Mutating an antibody Fv against Nocardia EspC

The target is the excreted virulence factor EspC (type VII ESX diderm) from Nocardia.

Target sequence, possibly one domain of the protein: MGISIAVQNQIHELVRSFHGPVATTLAEMALEAPTGTMLGGIHAYADTMFNSYQLTLLLDELSKTVTRNEREDEVVHVLREAARDAIDRHGYLWFSGD

Starting Fv, numbered sequentially along each chain: VH: EVQLVESGGGLVQPKGSLKLSCAASGFTRPAPYMNWVRQAPGKGLEWVARIFNYMGRYVTYYADSVKDRFTISRDDSQSMLYLQMNNLKTEDTAMYYCVRDHFKYWGQGTSVTVSS VL: DIQMTQSPASLSASVGETVTITCRASGNIYSALAWFQQKQGKSPQLLVYNADTLQDGVPSRFSGSGSGTQYSLKINSLQPEDFGSYYCQHDFEDPVTFGGGTKLEIK

Modelled complex:
Amino acid sequence: MGISIAVQNQIHELVRSFHGPVATTLAEMALEAPTGTMLGGIHAYADTMFNSYQLTLLLDELSKTVTRNEREDEVVHVLREAARDAIDRHGYLWFSGD
Amino acid sequence: EVQLVESGGGLVQPKGSLKLSCAASGFTRPAPYMNWVRQAPGKGLEWVARIFNYMGRYVTYYADSVKDRFTISRDDSQSMLYLQMNNLKTEDTAMYYCVRDHFKYWGQGTSVTVSS
Amino acid sequence: DIQMTQSPASLSASVGETVTITCRASGNIYSALAWFQQKQGKSPQLLVYNADTLQDGVPSRFSGSGSGTQYSLKINSLQPEDFGSYYCQHDFEDPVTFGGGTKLEIK
Repeated sequence: MGISIAVQNQIHELVRSFHGPVATTLAEMALEAPTGTMLGGIHAYADTMFNSYQLTLLLDELSKTVTRNEREDEVVHVLREAARDAIDRHGYLWFSGD
Repeated sequence: EVQLVESGGGLVQPKGSLKLSCAASGFTRPAPYMNWVRQAPGKGLEWVARIFNYMGRYVTYYADSVKDRFTISRDDSQSMLYLQMNNLKTEDTAMYYCVRDHFKYWGQGTSVTVSS
Repeated sequence: DIQMTQSPASLSASVGETVTITCRASGNIYSALAWFQQKQGKSPQLLVYNADTLQDGVPSRFSGSGSGTQYSLKINSLQPEDFGSYYCQHDFEDPVTFGGGTKLEIK
């Protein structure tokens, strides 16, 4: 199980969603992330939404994040691309935990 | 036991219409994703359409080859998936499969033939 | 859109041989790759998902590997029941696409 990532536009319509192993790895990273980080604010067992301002904070955090392996690198890359897409649309990222 | 059963296939003339149905049984909850996949005689698999239930809204995606001619829909209260096919072309001749749960479960297919 | 290029299109092999089928994606699919087997007259069956995870009930002579844009399905010690068609498929993002298929025939 994992945390799926959805890009929403300004009126919360689904634009893109991402599946596969990145969702599993994101869930692991979120559960292990320190309290108070943007990554740690993504709930593994519930839904989480970040608006464009929160996504600018997430992008800054990810630029300083040291990953442990290739799977985590892939998650960071996908998250950065999804966050940029959402910001460009004045939209949101929606995270669905399981 | 889980089961997917397609129906509604048949012979239809070009520019005609046809509606396919898929009945799901034995599943304990509605799938988040449902798909139609087709296979022309002697050819490979081609994804056709997907419908995703996103927070009570249905989001749909289509292959370019069928966009604006086909409409995927679902009725979760009756465990049904549908494919409305309009302006049919000979290229649409294929076996049509109902597929759910990230392509784990496939029906037996229903055959569509578009011919004069 | 991400396209899948599968090779070879056909392959002849003898029982007991080891074969490899490859699939290349036009963009990174982050291991969101599946392999399907289709025997003549039957619906496709899932063999491998997430590039390297065997579906329950699939014999261990099947294995998947790869990352990024290049993926492979390997079948060790071919058995008579392994002949048929094989398809790769990505499900990283929409639209989903399949490879063109590989027909595996007995030599």

Every structure and outcome here is a computed prediction, and none is a laboratory measurement.

The first mutant combines heavy-chain F52->S and M55->F, and it scores far below the starting design. Both positions lie in CDR-H2, where F52 rests against the target's L14 and M55 against the target's W94. Serine gives up most of the nonpolar surface available to the leucine, while phenylalanine puts a rigid ring where a flexible chain meets the tryptophan. Either could be costly, but the mutant cannot be placed reliably on the target, so its contacts offer no way to tell.

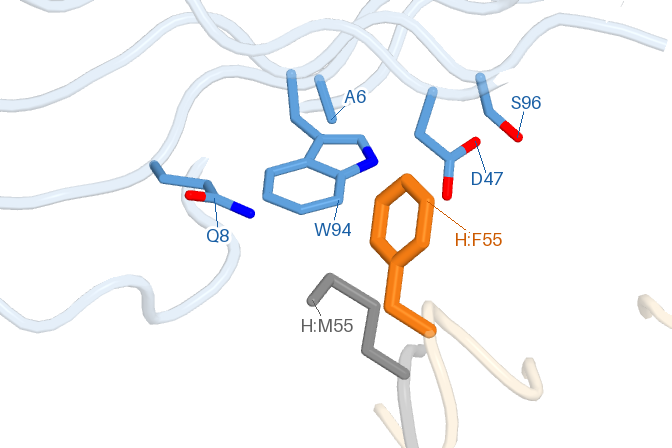
Heavy-chain M55->F near the target's A6, Q8, D47, W94 and S96, with the old side chain in gray, the new one in orange and target residues in blue. Only one of the repeated predictions is pictured each time, with dashes for its possible hydrogen bonds; only those that persist from model to model count as bonds in the text.

Heavy-chain Y33->A with R57->G is predicted to weaken binding greatly. Y33, in CDR-H1, lies against the target's H19 and hydrogen bonds to it, whereas R57, in CDR-H2, only grazes the target's H12 and E13. The mutant's binding mode is uncertain. Losing the ring beside H19 is a plausible cause, although glycine could also loosen CDR-H2.

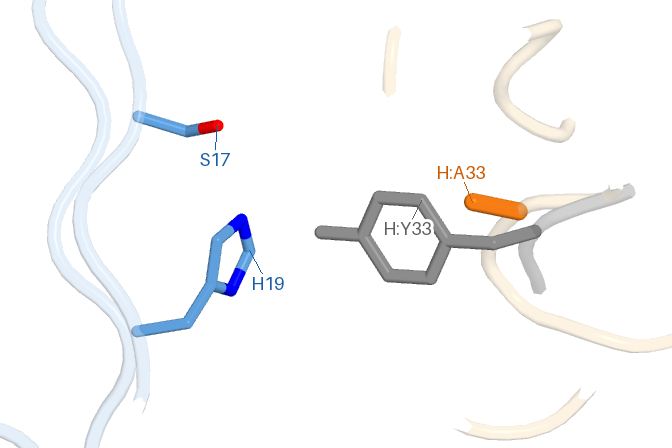
Heavy-chain Y33->A with the target's S17 and H19.

With heavy-chain Y54->F and R57->L, the design ranks much lower than the start. Y54, in CDR-H2, hydrogen bonds to the target's Q8 and packs against Q8, L14 and W94. Phenylalanine keeps the ring without the hydroxyl, and leucine removes a positive charge near the target's E13. No dependable complex emerges, and this pair alone cannot show which mutation is responsible.

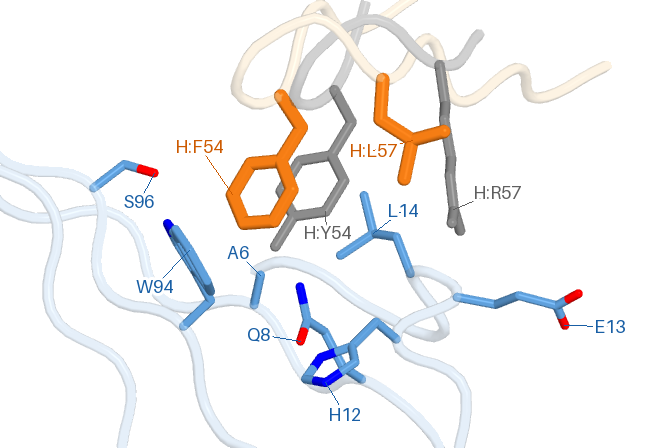
Heavy-chain Y54->F and R57->L among the target's A6, Q8, H12, E13, L14, W94 and S96.

Light-chain N50->I and D94->A together are predicted to bind far worse. N50, in CDR-L2, sits against the target's P21, and D94, in CDR-L3, just reaches the target's S17. Both mutations trade a polar side chain for a nonpolar one. Isoleucine might seem a natural partner for proline, but its branched shape may fit poorly here. With the mutant's position unresolved, that remains a guess.

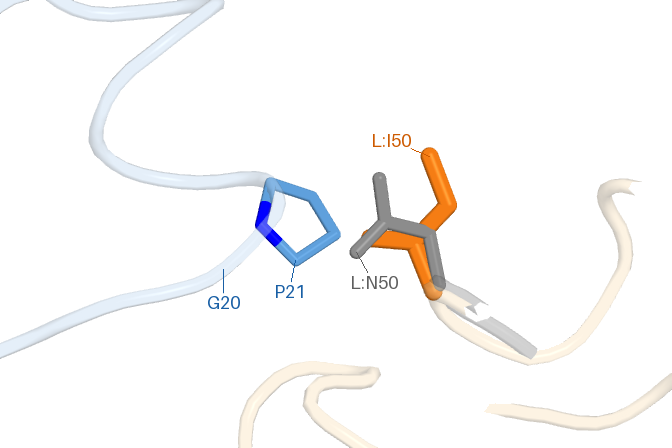
Light-chain N50->I beside the target's G20 and P21, with the mutant overlaid on the earlier design's pose.

Pairing light-chain Y30->F with F92->D puts the score far below the start. Y30, in CDR-L1, lies across the target's helical residues V22, E74, H77 and V78 and hydrogen bonds to H77. F92, in CDR-L3, packs against the target's F18 and V78 while its backbone hydrogen bonds to the backbone of H19. The new arrangement is uncertain. Aspartate would bring a charge into a nonpolar patch, which is usually expensive, but the simultaneous loss of the Y30 hydroxyl may also contribute.

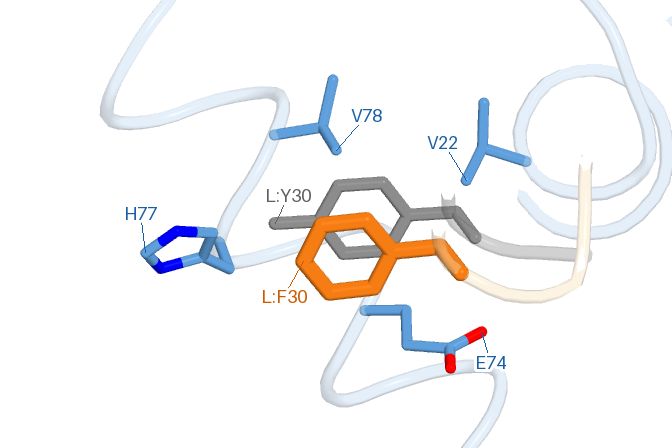
Light-chain Y30->F by the target's V22, E74, H77 and V78, with the mutant superimposed on the earlier design's pose.

Light-chain F92->Y, made alone, is predicted to weaken binding sharply. The only addition is a hydroxyl on the ring that meets the target's F18 and V78, yet the Fv no longer has a well-defined position on the target. A reasonable inference is that this spot has little room for an extra polar group, or no partner to offer it. Even a conservative substitution can be disruptive where a ring fits closely.

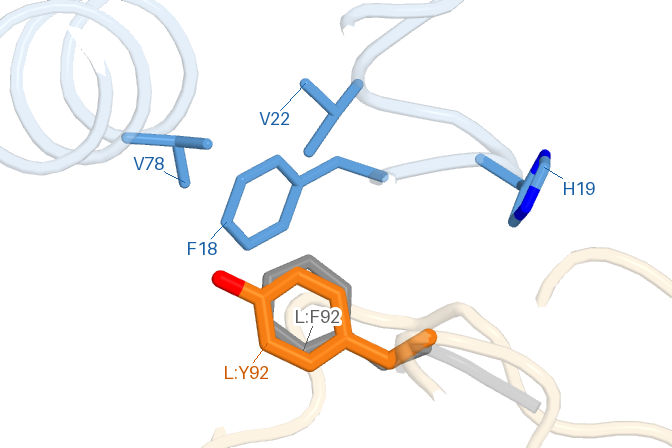
Light-chain F92->Y with the target's F18, H19, V22 and V78.

Heavy-chain F52->H plus light-chain E93->V leaves predicted binding about unchanged. Histidine only brushes the target's L14, where phenylalanine packs against it. In CDR-L3, valine keeps E93's contact with the target's F18 but loses its salt bridge to R16. Neither the full L14 contact from this position nor the salt bridge appears essential, though opposing effects of the two mutations could cancel. The starting design remains the best design so far.

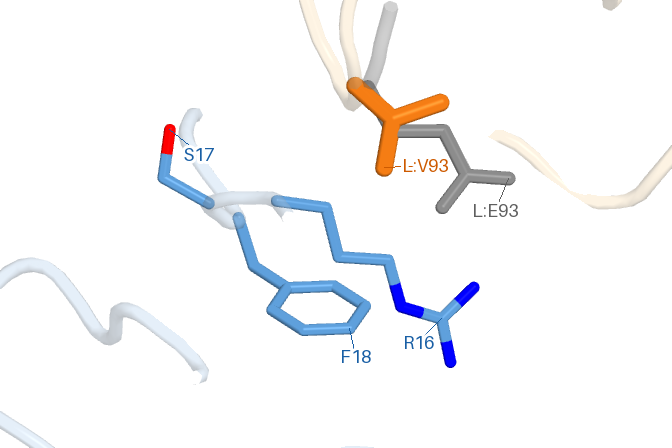
Light-chain E93->V next to the target's R16, S17 and F18.

A mutant carrying light-chain S31->L and D91->W ranks lower than the start. Both original residues make only glancing contact, S31 in CDR-L1 with the target's P21 and R71, and D91 in CDR-L3 with the target's H19. The larger replacements yield no trustworthy complex. Tryptophan may crowd the region around H19, or leucine may be a poor neighbor for the charged R71, and the two effects cannot be separated.

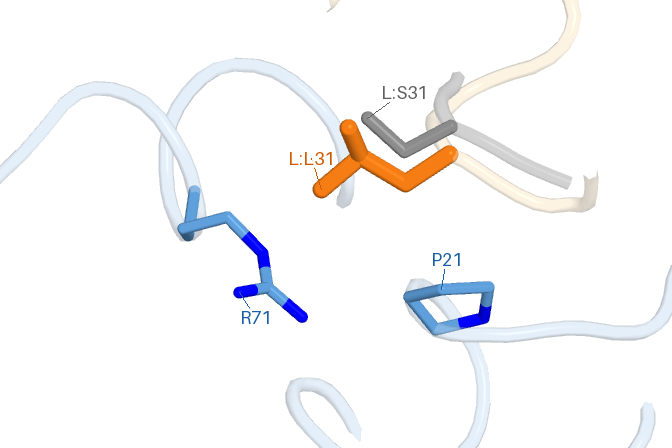
Light-chain S31->L near the target's P21 and R71.

On its own, light-chain Y30->I is predicted to bind much worse. Isoleucine is hydrophobic, but it lacks both the broad ring that spans the target's V22, E74, H77 and V78 and the hydroxyl that reaches H77. The mutant's contacts cannot be read with confidence. Because nothing else changes, the loss belongs to this position, and it suggests that nonpolar character alone is not enough on this helical surface.

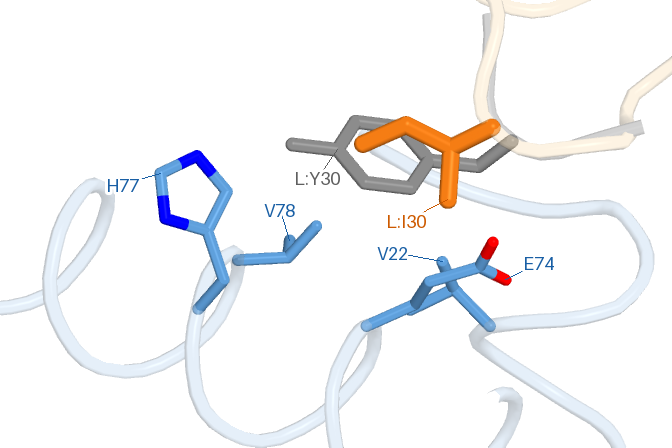
Light-chain Y30->I with the target's V22, E74, H77 and V78.

Light-chain Y30->F returns alongside F92->V, and the pair scores far below the start. Valine keeps position 92 nonpolar but is probably too short to cover the target's F18 and V78 as phenylalanine does. Again the binding mode is unclear. Both mutants containing F30 also alter F92, which is sensitive by itself, so neither establishes whether Y30 needs its hydroxyl.

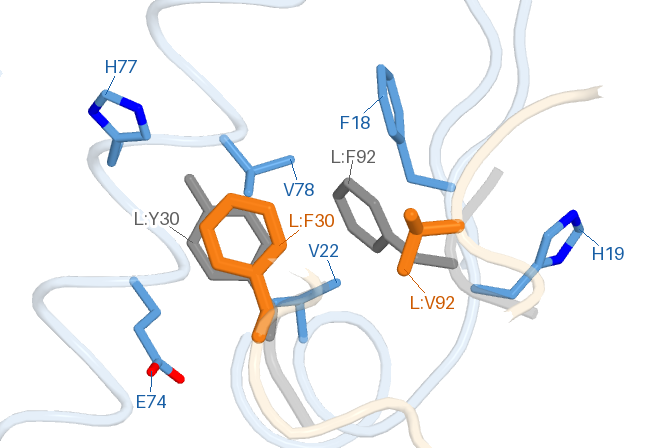
Light-chain Y30->F and F92->V with the target's F18, H19, V22, E74, H77 and V78, the mutant being overlaid on the earlier design's pose.

Combining heavy-chain M55->P with light-chain Y30->W brings a large drop in predicted binding. Proline restricts the CDR-H2 backbone and removes the long side chain that touches the target's W94. Tryptophan keeps light-chain position 30 aromatic but presents a bigger, differently shaped ring to the target's helices. Two separate contact regions change at once and the Fv finds no convincing placement, so either could be at fault.

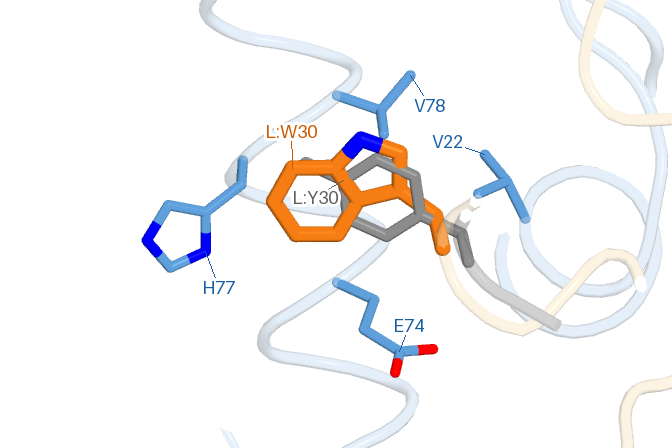
Light-chain Y30->W beside the target's V22, E74, H77 and V78.

Heavy-chain Y54->F with light-chain S31->R is predicted to strengthen binding. F54 gives up the hydrogen bond and packing with the target's Q8, keeps L14 and W94, and now touches A6. Where serine hardly reaches the target, R31 lies against P21 and R71 and forms a salt bridge with E74. This brings it close to the like charge of R71, a repulsion that the neighboring glutamate may offset.

The arginine's new contacts are an appealing explanation, but neither mutation is tested alone. The result does show that the bond to Q8 is dispensable in this setting, and it casts suspicion on R57->L in the earlier mutant containing F54. Both mutations are carried forward in the best design so far.

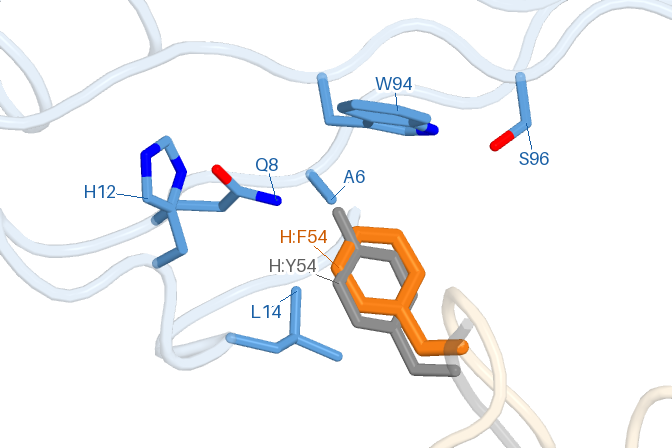
Heavy-chain Y54->F among the target's A6, Q8, H12, L14, W94 and S96.

Adding heavy-chain R29->F gives a design that scores above the best design so far. Neither arginine nor phenylalanine at this CDR-H1 position makes a lasting contact with the target, so the contacts do not explain the gain. An effect on the loop's shape or on overall charge is possible. F29 is kept from here on.

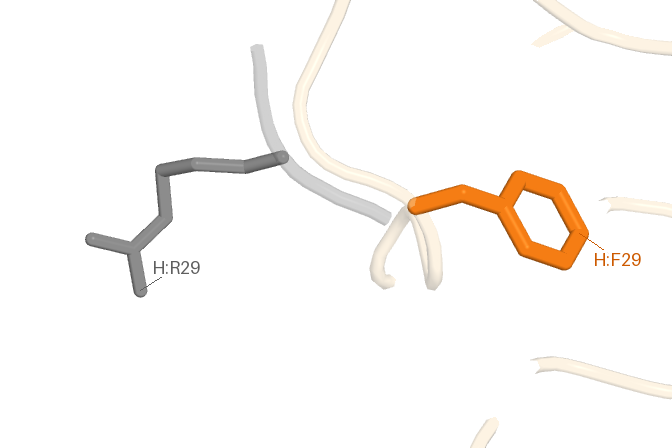
Heavy-chain R29->F, with the previous binder overlaid on the new pose and no target residue near enough to draw.

Heavy-chain R50->F together with light-chain E93->D is predicted to bind worse than the best design so far. R50, in CDR-H2, lightly touches the target's H19, and phenylalanine there has no consistent target contact. The shorter D93 rests against the target's F18 but loses the salt bridge to R16, while neighboring light-chain D94 gains a hydrogen bond to the target's S17. Since the earlier mutant with V93 loses the same salt bridge without a net penalty, R50->F may be the more costly change, though this is unproven. Neither mutation is kept.

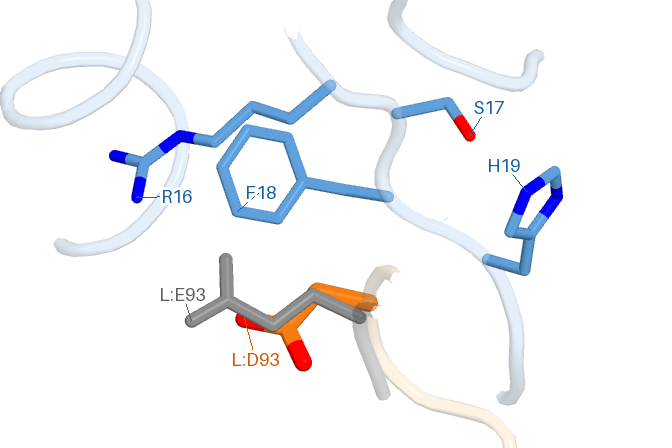
Light-chain E93->D with the target's R16, S17, F18 and H19.

Heavy-chain F54->I and R57->Q rank far lower than the best design so far. I54 holds none of the ring's contacts with the target's A6, L14 and W94, and heavy-chain M55 also comes away from W94. Q57 skims the target's Q8 and H12 in place of E13, and heavy-chain F52 picks up a contact with the target's H19. These shifts suggest that CDR-H2 settles differently without an aromatic residue at 54. However, every mutant that replaces R57 also scores far lower, so the arginine may matter more than its slight contact implies. Both mutations are dropped.

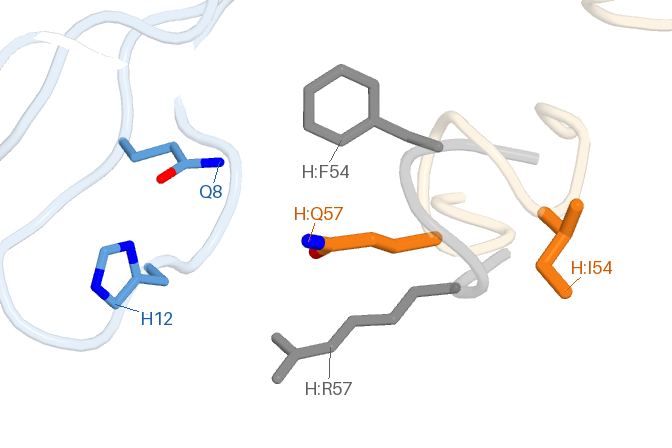
Heavy-chain F54->I and R57->Q near the target's Q8 and H12, with the previous binder superimposed on the new pose.

With heavy-chain N53->K and K104->D, the design ranks higher than the best design so far. Position 53 is in CDR-H2 and position 104 in CDR-H3, and neither stays in contact with the target before or after mutation. The contacts therefore leave the gain unexplained. Altered charge or loop conformation could be involved, and neither mutation can be credited individually. Both are kept.

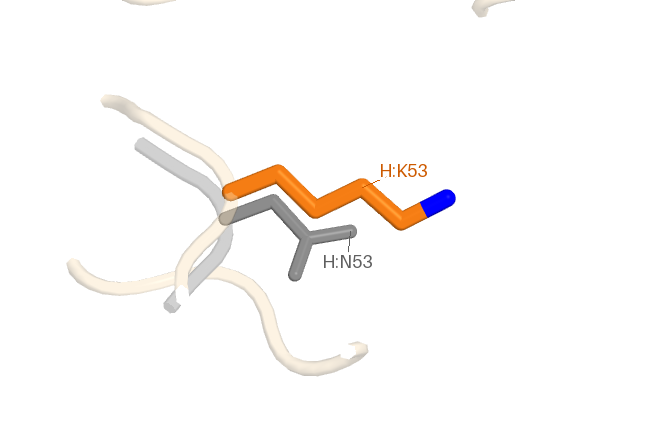
Heavy-chain N53->K, with no target residue close enough to be shown.

This last mutant is the best design overall, with a confidently modelled interface and a rank far above the start. It carries heavy-chain R29->F, N53->K, Y54->F and K104->D, and light-chain S31->R. In its model, light-chain framework residue S67 also hydrogen bonds to the target's E70. Heavy-chain Y33 and light-chain Y30 keep their packing, but no longer show their hydrogen bonds to the target's H19 and H77.

Final Fv: VH: EVQLVESGGGLVQPKGSLKLSCAASGFTFPAPYMNWVRQAPGKGLEWVARIFKFMGRYVTYYADSVKDRFTISRDDSQSMLYLQMNNLKTEDTAMYYCVRDHFDYWGQGTSVTVSS VL: DIQMTQSPASLSASVGETVTITCRASGNIYRALAWFQQKQGKSPQLLVYNADTLQDGVPSRFSGSGSGTQYSLKINSLQPEDFGSYYCQHDFEDPVTFGGGTKLEIK

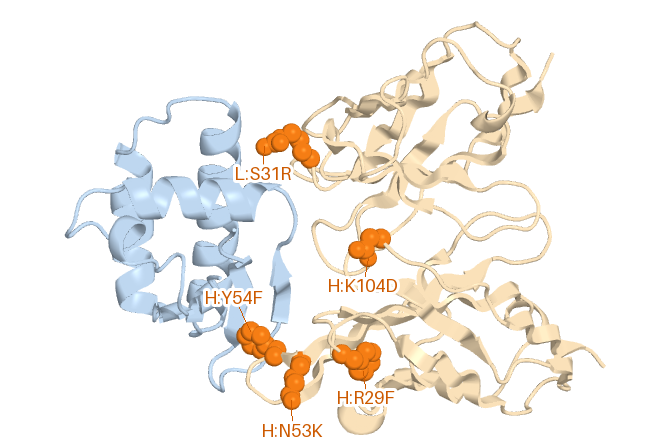
The whole final complex, with the target in pale blue, the binder in pale orange and side chains that differ from the start as orange spheres.

Against this target, the predictions favor well-fitted aromatic side chains on its nonpolar patches. The clearest preferences are in the light chain: tyrosine at 30 across the target's V22, E74, H77 and V78, and phenylalanine at 92 against F18 and V78, with its backbone bonded to H19. In the heavy chain, the favored arrangement has Y33 against the target's H19, an aromatic ring at 54 against L14 and W94, M55 on W94, and F52 and V59 on L14.

Around those contacts, the predictions favor light-chain R31 reaching the target's E74 and retention of light-chain N50 beside P21, though the evidence for both comes from paired mutations. The salt bridge from light-chain E93 to the target's R16 appears less important. Heavy-chain F29 and the K53 and D104 pair are worth retaining despite their lack of direct contact. The predictions argue against replacing the key rings with small or branched side chains and against adding a hydroxyl or charge at light-chain 92. More tentatively, they discourage removing heavy-chain R50 or R57 or putting a bulky residue at light-chain 91.